# Reading a nanobody interface on an SDR-family oxidoreductase, one substitution at a time

The target is an SDR family NAD(P)-dependent oxidoreductase from Eubacteriales, and the sequence shown may be only one domain of it. Enzymes of this family use the cofactor NAD(H) or NADP(H) to move hydride between molecules. The binder is a nanobody, a single antibody domain that usually grips its target with three loops: CDR1, CDR2 and CDR3.

All the structures and outcomes here are computed, not measured, and any of them may be mistaken.

Target sequence: MFPPVHLNEKKLRSKLQEKTILITGASFGIGEKLTYLLADMKIHLILVARTEEKLLTMKREIEKKVAKVSVFQADLRNSEEIKELLKR

Starting binder sequence: QVQLVESGGGLVQPGGSLRLSCAASGSDSIPFEEGWYRQAPGEQRESVASMYFRGSTEYADSVKGRFTISRDNAKNTVALQMNSLKPEDTAVYYCHAEDLEDGRMVNYWGQGTQVTVSS

Modelled complex:
Amino acid sequence: MFPPVHLNEKKLRSKLQEKTILITGASFGIGEKLTYLLADMKIHLILVARTEEKLLTMKREIEKKVAKVSVFQADLRNSEEIKELLKR
Amino acid sequence: QVQLVESGGGLVQPGGSLRLSCAASGSDSIPFEEGWYRQAPGEQRESVASMYFRGSTEYADSVKGRFTISRDNAKNTVALQMNSLKPEDTAVYYCHAEDLEDGRMVNYWGQGTQVTVSS
Repeated sequence: MFPPVHLNEKKLRSKLQEKTILITGASFGIGEKLTYLLADMKIHLILVARTEEKLLTMKREIEKKVAKVSVFQADLRNSEEIKELLKR
Repeated sequence: QVQLVESGGGLVQPGGSLRLSCAASGSDSIPFEEGWYRQAPGEQRESVASMYFRGSTEYADSVKGRFTISRDNAKNTVALQMNSLKPEDTAVYYCHAEDLEDGRMVNYWGQGTQVTVSS
């Protein structure tokens, strides 16, 4: 039996405020859901995924809210594309 | 340290064309985002055209179809071709780049170049 869990949004917001968060697999699944959960926080999201147009769609939607978004297209199964990200 | 230097501004008649150029020094990597912003007197600075790491572009609605952003990787320059210019395009145009450095996103700005479209 699980007790109910109540998210304390104010505490979460205070812990993450002004952080930079890199999210891989950001255009689908858990990465996408996490990205939208964080959109109303004063943070900078770096979204990494294979499809640049999807990332740009997400950027446009999220930046109407609070967070700032930067995007970086990469296929993280491809070692050359990982190296390009890691140059940074 | 990355430095951005714009060139190509000037005075042009309505319907004319200008090509702005932005030379980057201090880095050879393609940034996460680069582009052009503009600011008219009494207005807030607004995005005009953006280019992303893999070459996707975005344009403000007011310039779409008239302006084209492009990049020359060998020269490490980004250009804005402005066609069919209108008086409302009059502004200071700024080159912009955003990249990841040492785990932080950093924004770089040029000093601006004036574009005046005479009525």

Residues are numbered sequentially along each chain as shown, not by an antibody numbering scheme.

## The site

The modeled site mixes greasy and charged surface. Target strands supply Ile46, Val71 and Phe72, with polar Ser70 and Gln73 close by. A neighboring helix offers acidic Glu52 and Glu53, then Leu56 and basic Arg60. Arg88 sits in a loop at the edge.

In the starting design, CDR1 places Phe32 against the target's Phe72 and Arg88. CDR2 runs along the helix, where Ser56 hydrogen-bonds to Glu52 and Glu53, and Glu58 forms a salt bridge with Arg60. From CDR3, Asp99 pairs with Arg88, while Leu100 and Met105 cover Ile46. Each variant below changes the working design, meaning the best one so far.

## Arginine in place of Phe53

Logged: arginine in place of Phe53, in CDR2. Predicted affinity for the target: improved. The variant becomes the working design.

Phe53 rested against the target's Phe72 and Glu84. Arg53 stays on Phe72, while its backbone hydrogen-bonds to Glu52 and its side chain to the backbone of Gln73. These polar links probably outweigh the nearby like charge of Arg88.

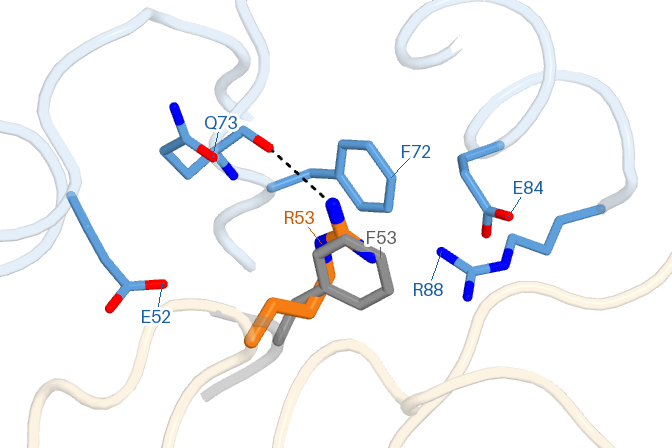
Arginine (orange) in place of Phe53 (gray), with target residues Glu52, Phe72, Gln73, Glu84 and Arg88 in blue. Each close-up shows one of several predicted models, with close polar atoms joined by dashes; the description keeps to bonds found in a majority of the models.

## Tyrosine in place of Phe32

My guess, following the prediction, is that tyrosine in place of Phe32 weakens binding severely. The working design stays as it was.

Phe32, in CDR1, now lies among the target's Ile46, Val71, Phe72 and Arg88. The model finds no dependable placement for the tyrosine variant, so its new contacts can't be read. Tyrosine adds a hydroxyl to the ring, and a polar group may sit poorly among such greasy neighbors.

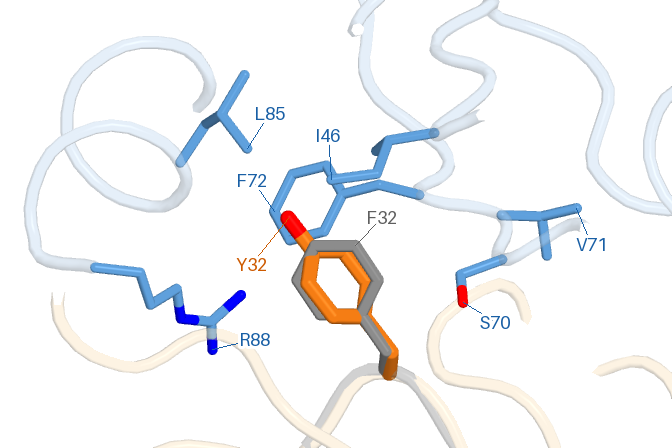
Tyrosine in place of Phe32, laid onto the earlier design's pose, near target residues Ile46, Val71, Phe72 and Arg88.

## Phenylalanine in place of Ser29

The binder bearing phenylalanine in place of Ser29 is predicted to perform about like the working design, which is kept.

Ser29, in CDR1, hydrogen-bonds to the target's Arg88. Phe29 gives that up and lies against Lys87 and Arg88 instead. The broader contact may roughly repay the lost hydrogen bond.

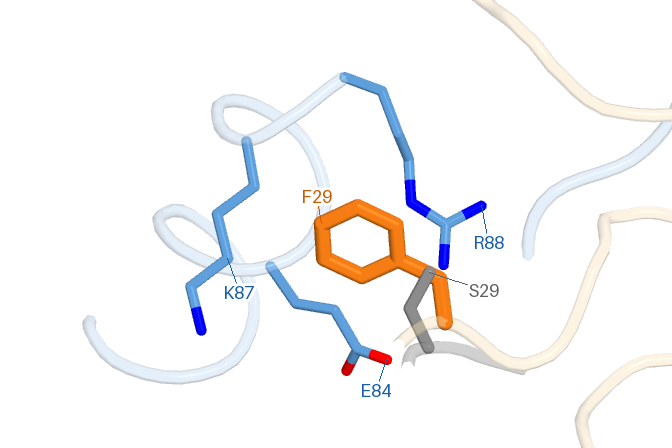
Phenylalanine in place of Ser29, with target residues Glu84, Lys87 and Arg88.

## Phenylalanine in place of Tyr52

When phenylalanine in place of Tyr52 is modeled, the complex with the target is predicted to be strongly destabilized. The substitution is dropped.

Tyr52, in CDR2, touches the target's Glu52, Leu56 and Val71. The variant's own pose is too uncertain to interpret. Only a hydroxyl has been removed, so that group presumably matters, but the earlier contacts include no hydrogen bond from it that would explain so large a loss.

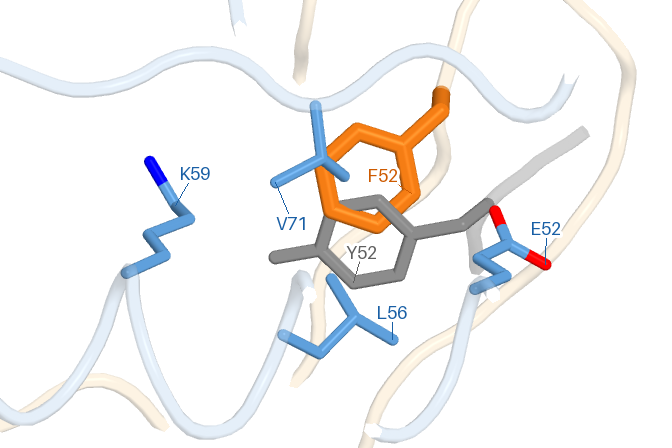
Phenylalanine in place of Tyr52, with target residues Glu52, Leu56, Lys59 and Val71.

## Leucine in place of Phe32

Carrying leucine in place of Phe32, the binder is, in relation to the working design, heavily impaired in predicted binding. Phe32 stays.

This is the same CDR1 position, facing Ile46, Val71, Phe72 and Arg88 on the target. Again the model can't settle the complex. Leucine is smaller than phenylalanine but just as greasy, and the contacts don't explain why the drop is so large.

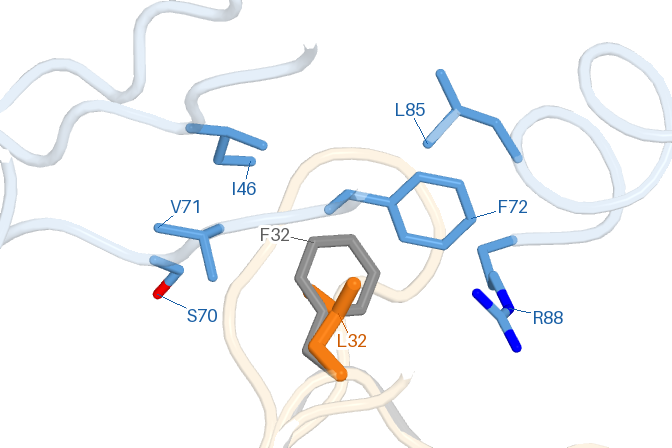
Leucine in place of Phe32, laid onto the earlier design's pose, near target residues Ile46, Val71, Phe72 and Arg88.

## Lysine in place of Arg54

The change to lysine in place of Arg54 is predicted to help binding, and it is carried forward.

Arg54, in CDR2, holds Glu52 through its backbone, lies against Glu52 and Gln73, and hydrogen-bonds to the Gln73 side chain. Lys54 keeps all of this except the last hydrogen bond. Positive charge beside acidic Glu52 is preserved, but the contacts show a loss and no gain, so they don't account for the improvement.

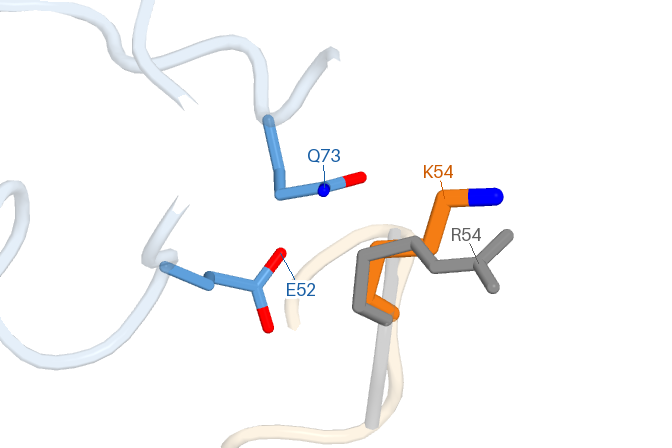
Lysine in place of Arg54, with target residues Glu52 and Gln73.

## Glycine in place of Ser29

Logged: glycine in place of Ser29. Predicted affinity for the target: worsened. The working design is unchanged.

By this stage Ser29 only grazes the target's Glu84 and Arg88, and Gly29 makes no lasting contact at all. The binder's Arg53 also loses its hydrogen bond to the backbone of Gln73. Glycine is the most flexible residue, so a looser CDR1 may be part of the cause.

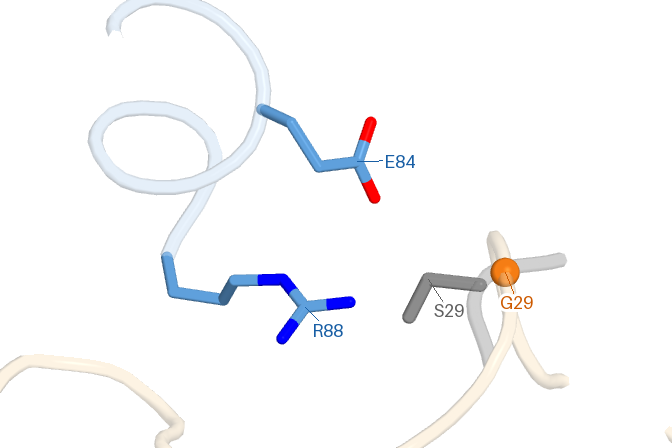
Glycine in place of Ser29, with target residues Glu84 and Arg88.

## Tryptophan in place of Pro31, with phenylalanine in place of Arg53

My guess, again from the prediction, is that tryptophan in place of Pro31 together with phenylalanine in place of Arg53 weakens binding severely. Neither is kept.

Pro31, in CDR1, has only a light touch on the target's Arg88. Arg53 does more, bonding to Glu52 and Gln73 and resting on Phe72. The pair leaves no trustworthy pose. Returning to phenylalanine removes a side chain able to hydrogen-bond with Gln73, which may contribute, but the effect of tryptophan can't be separated.

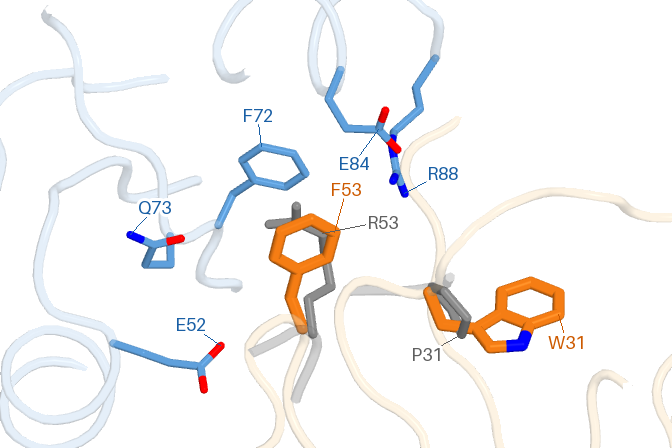
Tryptophan in place of Pro31 and phenylalanine in place of Arg53, laid onto the earlier design's pose, near target residues Glu52, Phe72, Gln73, Glu84 and Arg88.

## Tyrosine in place of Ser56

The binder bearing tyrosine in place of Ser56 is predicted to fall far short of the working design, which stands.

Ser56, in CDR2, lies close against the helix. Its backbone hydrogen-bonds to Glu52, and its side chain bonds to both Glu52 and Glu53. With tyrosine, the modeled complex is no longer well defined. The likeliest reason is size, since a large ring replaces a very small side chain in a close contact.

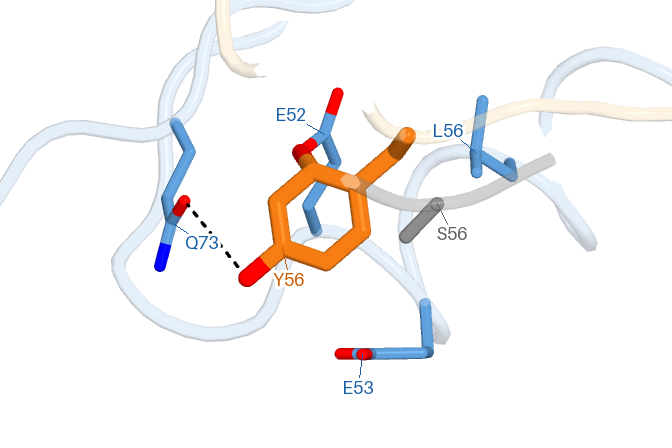
Tyrosine in place of Ser56, with target residues Glu52, Glu53, Leu56 and Gln73.

## Isoleucine in place of Ser56, with glutamate in place of Asn107

When isoleucine in place of Ser56 and glutamate in place of Asn107 are modeled together, the complex is predicted to be strongly destabilized. Both are set aside.

Isoleucine can't make the side-chain hydrogen bonds that Ser56 gives Glu52 and Glu53, and it is bulkier. Asn107, in CDR3, merely brushes the target's Lys68. No clear pose emerges, and the two effects can't be told apart, though the lost hydrogen bonds at position 56 are a plausible factor.

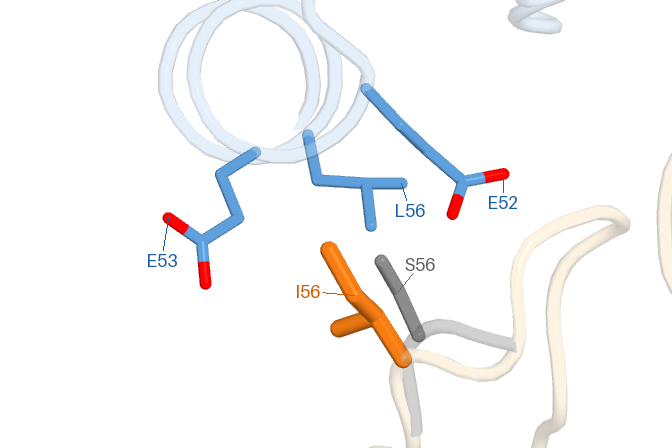
Isoleucine in place of Ser56, with target residues Glu52, Glu53 and Leu56.

## Leucine in place of Gly55, with isoleucine in place of Leu100

Carrying leucine in place of Gly55 and isoleucine in place of Leu100, the binder is, in relation to the working design, badly impaired in predicted binding. Neither goes forward.

Gly55, in CDR2, lies at the edge of contact with the target's Glu52. Leu100, in CDR3, covers Ile46 and Arg88. The variant can't be placed reliably. Leucine adds bulk where there was no side chain, which may crowd the helix, but the share due to each substitution is unknown.

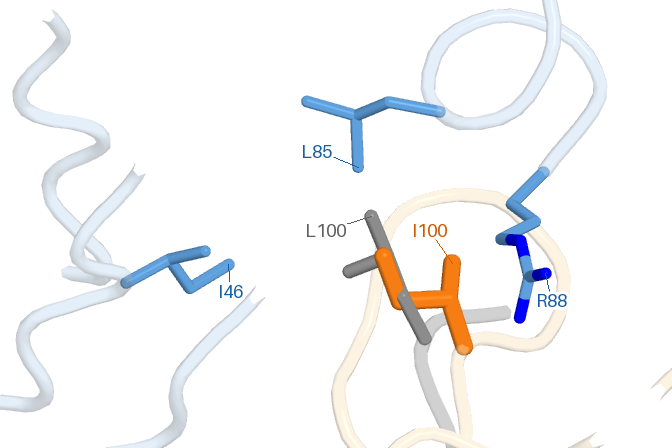
Isoleucine in place of Leu100, laid onto the earlier design's pose, near target residues Ile46, Leu85 and Arg88.

## Alanine in place of Phe32, with leucine in place of Gly103

The change to alanine in place of Phe32 and leucine in place of Gly103 is predicted to help binding. Both enter the working design.

Ala32 retains only the contact with the target's Phe72. In CDR3, Gly103 had little more than a brush with Thr20, whereas Leu103 rests on Leu22. The binder's Leu100 leaves Arg88 and gains Leu22, Phe72 and Leu85, while Glu98 loses a salt bridge with Lys68. More greasy contact through CDR3 probably helps, but the gain belongs to the pair.

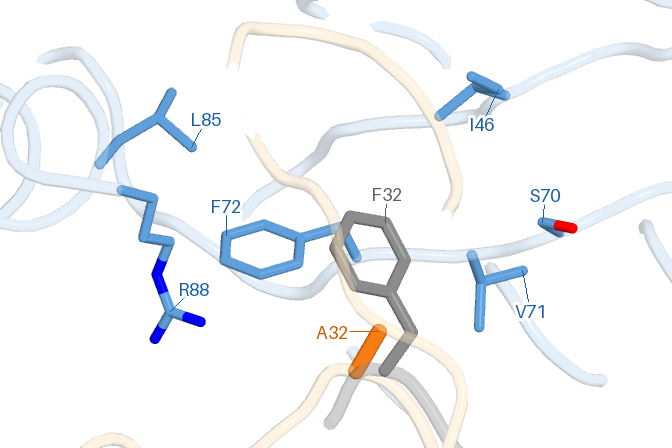
Alanine in place of Phe32, with target residues Ile46, Ser70, Val71, Phe72, Leu85 and Arg88.

## Alanine in place of Ser29

Logged: alanine in place of Ser29. Predicted affinity for the target: about maintained. The working design keeps its serine.

Both side chains make only marginal contact with the target's Arg88. Alanine lacks serine's hydroxyl, so that group seems to matter little here.

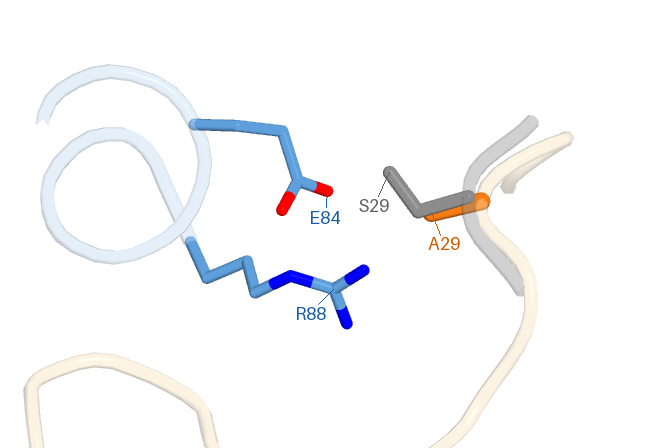
Alanine in place of Ser29, with target residues Glu84 and Arg88.

## Arginine in place of Leu100

My guess, as the prediction has it, is that arginine in place of Leu100 weakens binding severely. Leu100 remains.

Leu100 now sits among the target's Leu22, Ile46, Phe72 and Leu85. Arginine leaves the model without a convincing complex. A charged side chain is a poor match for such greasy surroundings.

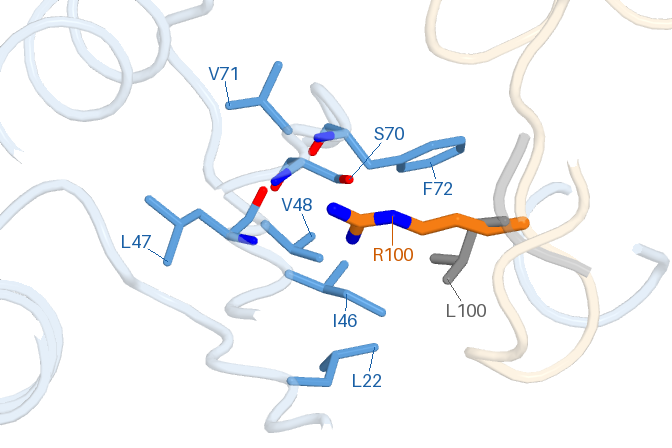
Arginine in place of Leu100, laid onto the earlier design's pose, near target residues Leu22, Ile46, Phe72 and Leu85.

## Glutamate in place of Asp102

The binder bearing glutamate in place of Asp102 is predicted to perform about like the working design, which is retained.

Asp102, in CDR3, meets the target's Arg88 through a hydrogen bond between the two backbones. Glu102 keeps it. The side chain takes no visible part, which would explain the small effect.

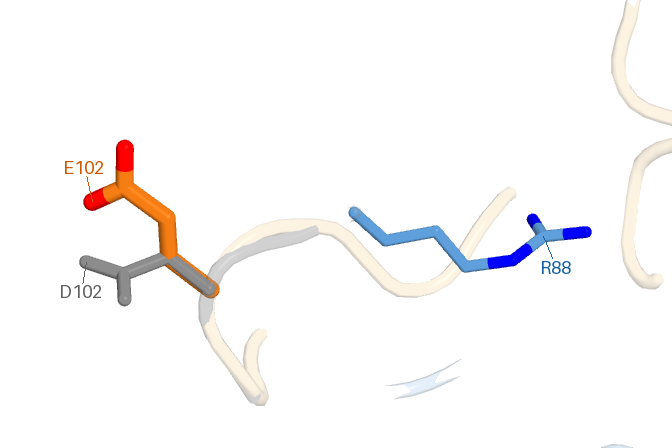
Glutamate in place of Asp102, with target residue Arg88.

## Leucine in place of Asp102

When leucine in place of Asp102 is modeled, the complex is predicted to be more or less unaffected. Asp102 stays.

The backbone hydrogen bond to the target's Arg88 survives here too, even though the negative charge is gone. That again suggests the backbone matters more than the side chain.

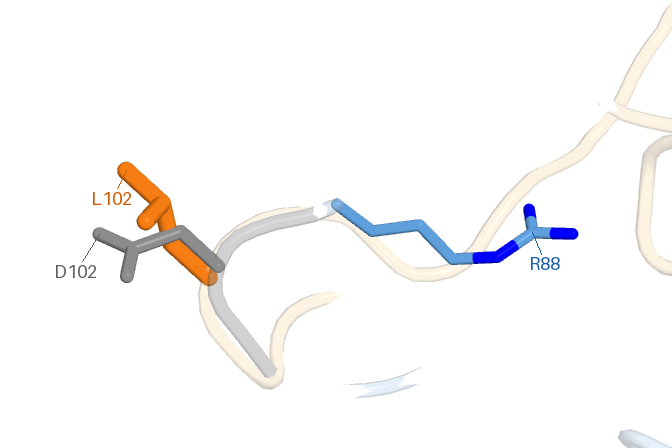
Leucine in place of Asp102, with target residue Arg88.

## Proline in place of Ala32, with asparagine in place of Ser56

Carrying proline in place of Ala32 and asparagine in place of Ser56, the binder is, in relation to the working design, severely impaired in predicted binding. Both are rejected.

Pro32 still touches the target's Phe72. Asn56 keeps a side-chain hydrogen bond to Glu52 and reaches Leu56, but loses the backbone bond to Glu52 and the link to Glu53. Elsewhere, Ile30 loses its backbone bond to Arg88, and Arg53 comes away from Phe72. Asparagine's greater size may disturb the close fit at position 56, but proline's part can't be separated.

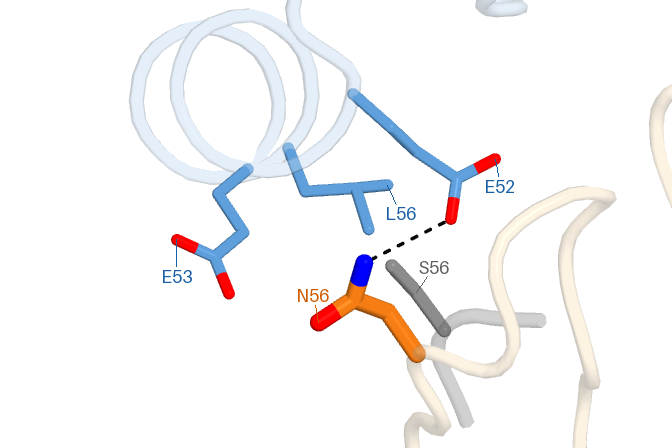
Asparagine in place of Ser56, with target residues Glu52, Glu53 and Leu56.

## The final design

The overall best is the working design left standing: the starting nanobody with Ala32, Arg53, Lys54 and Leu103. It is predicted to bind far better than the start.

Final binder sequence: QVQLVESGGGLVQPGGSLRLSCAASGSDSIPAEEGWYRQAPGEQRESVASMYRKGSTEYADSVKGRFTISRDNAKNTVALQMNSLKPEDTAVYYCHAEDLEDLRMVNYWGQGTQVTVSS

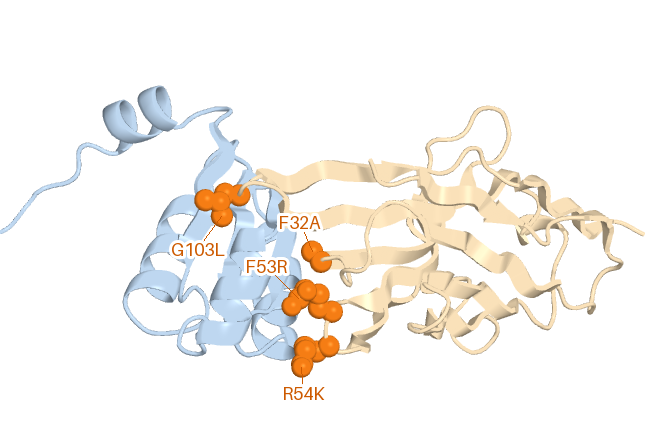
The whole final complex, with the target in pale blue, the binder in pale orange and the side chains that differ from the start as orange spheres.

## What this target wants from a binder

The predictions favor a greasy CDR3 center. Leucine at position 100 suits the target's Leu22, Ile46, Phe72 and Leu85, and arginine there is strongly disfavored. Leucine at 103 looks useful beside Leu22, though it was tried only together with alanine at 32. At 32, tyrosine and leucine fare badly while position 103 is still glycine, so the case for alanine rests on that pairing.

Along the acidic helix, the predictions favor a small, polar serine at 56. All three replacements do far worse, although only tyrosine was tested alone. Tyrosine at 52 is best left intact. Arginine at 53 and lysine at 54 are both favored, the latter for reasons the contacts don't reveal.

At the edge near Arg88, position 29 accepts serine, alanine or phenylalanine but not glycine, and position 102 tolerates changes that keep its backbone bond. What to avoid, then, is charge in the greasy center, bulk at position 56, and flexibility at position 29.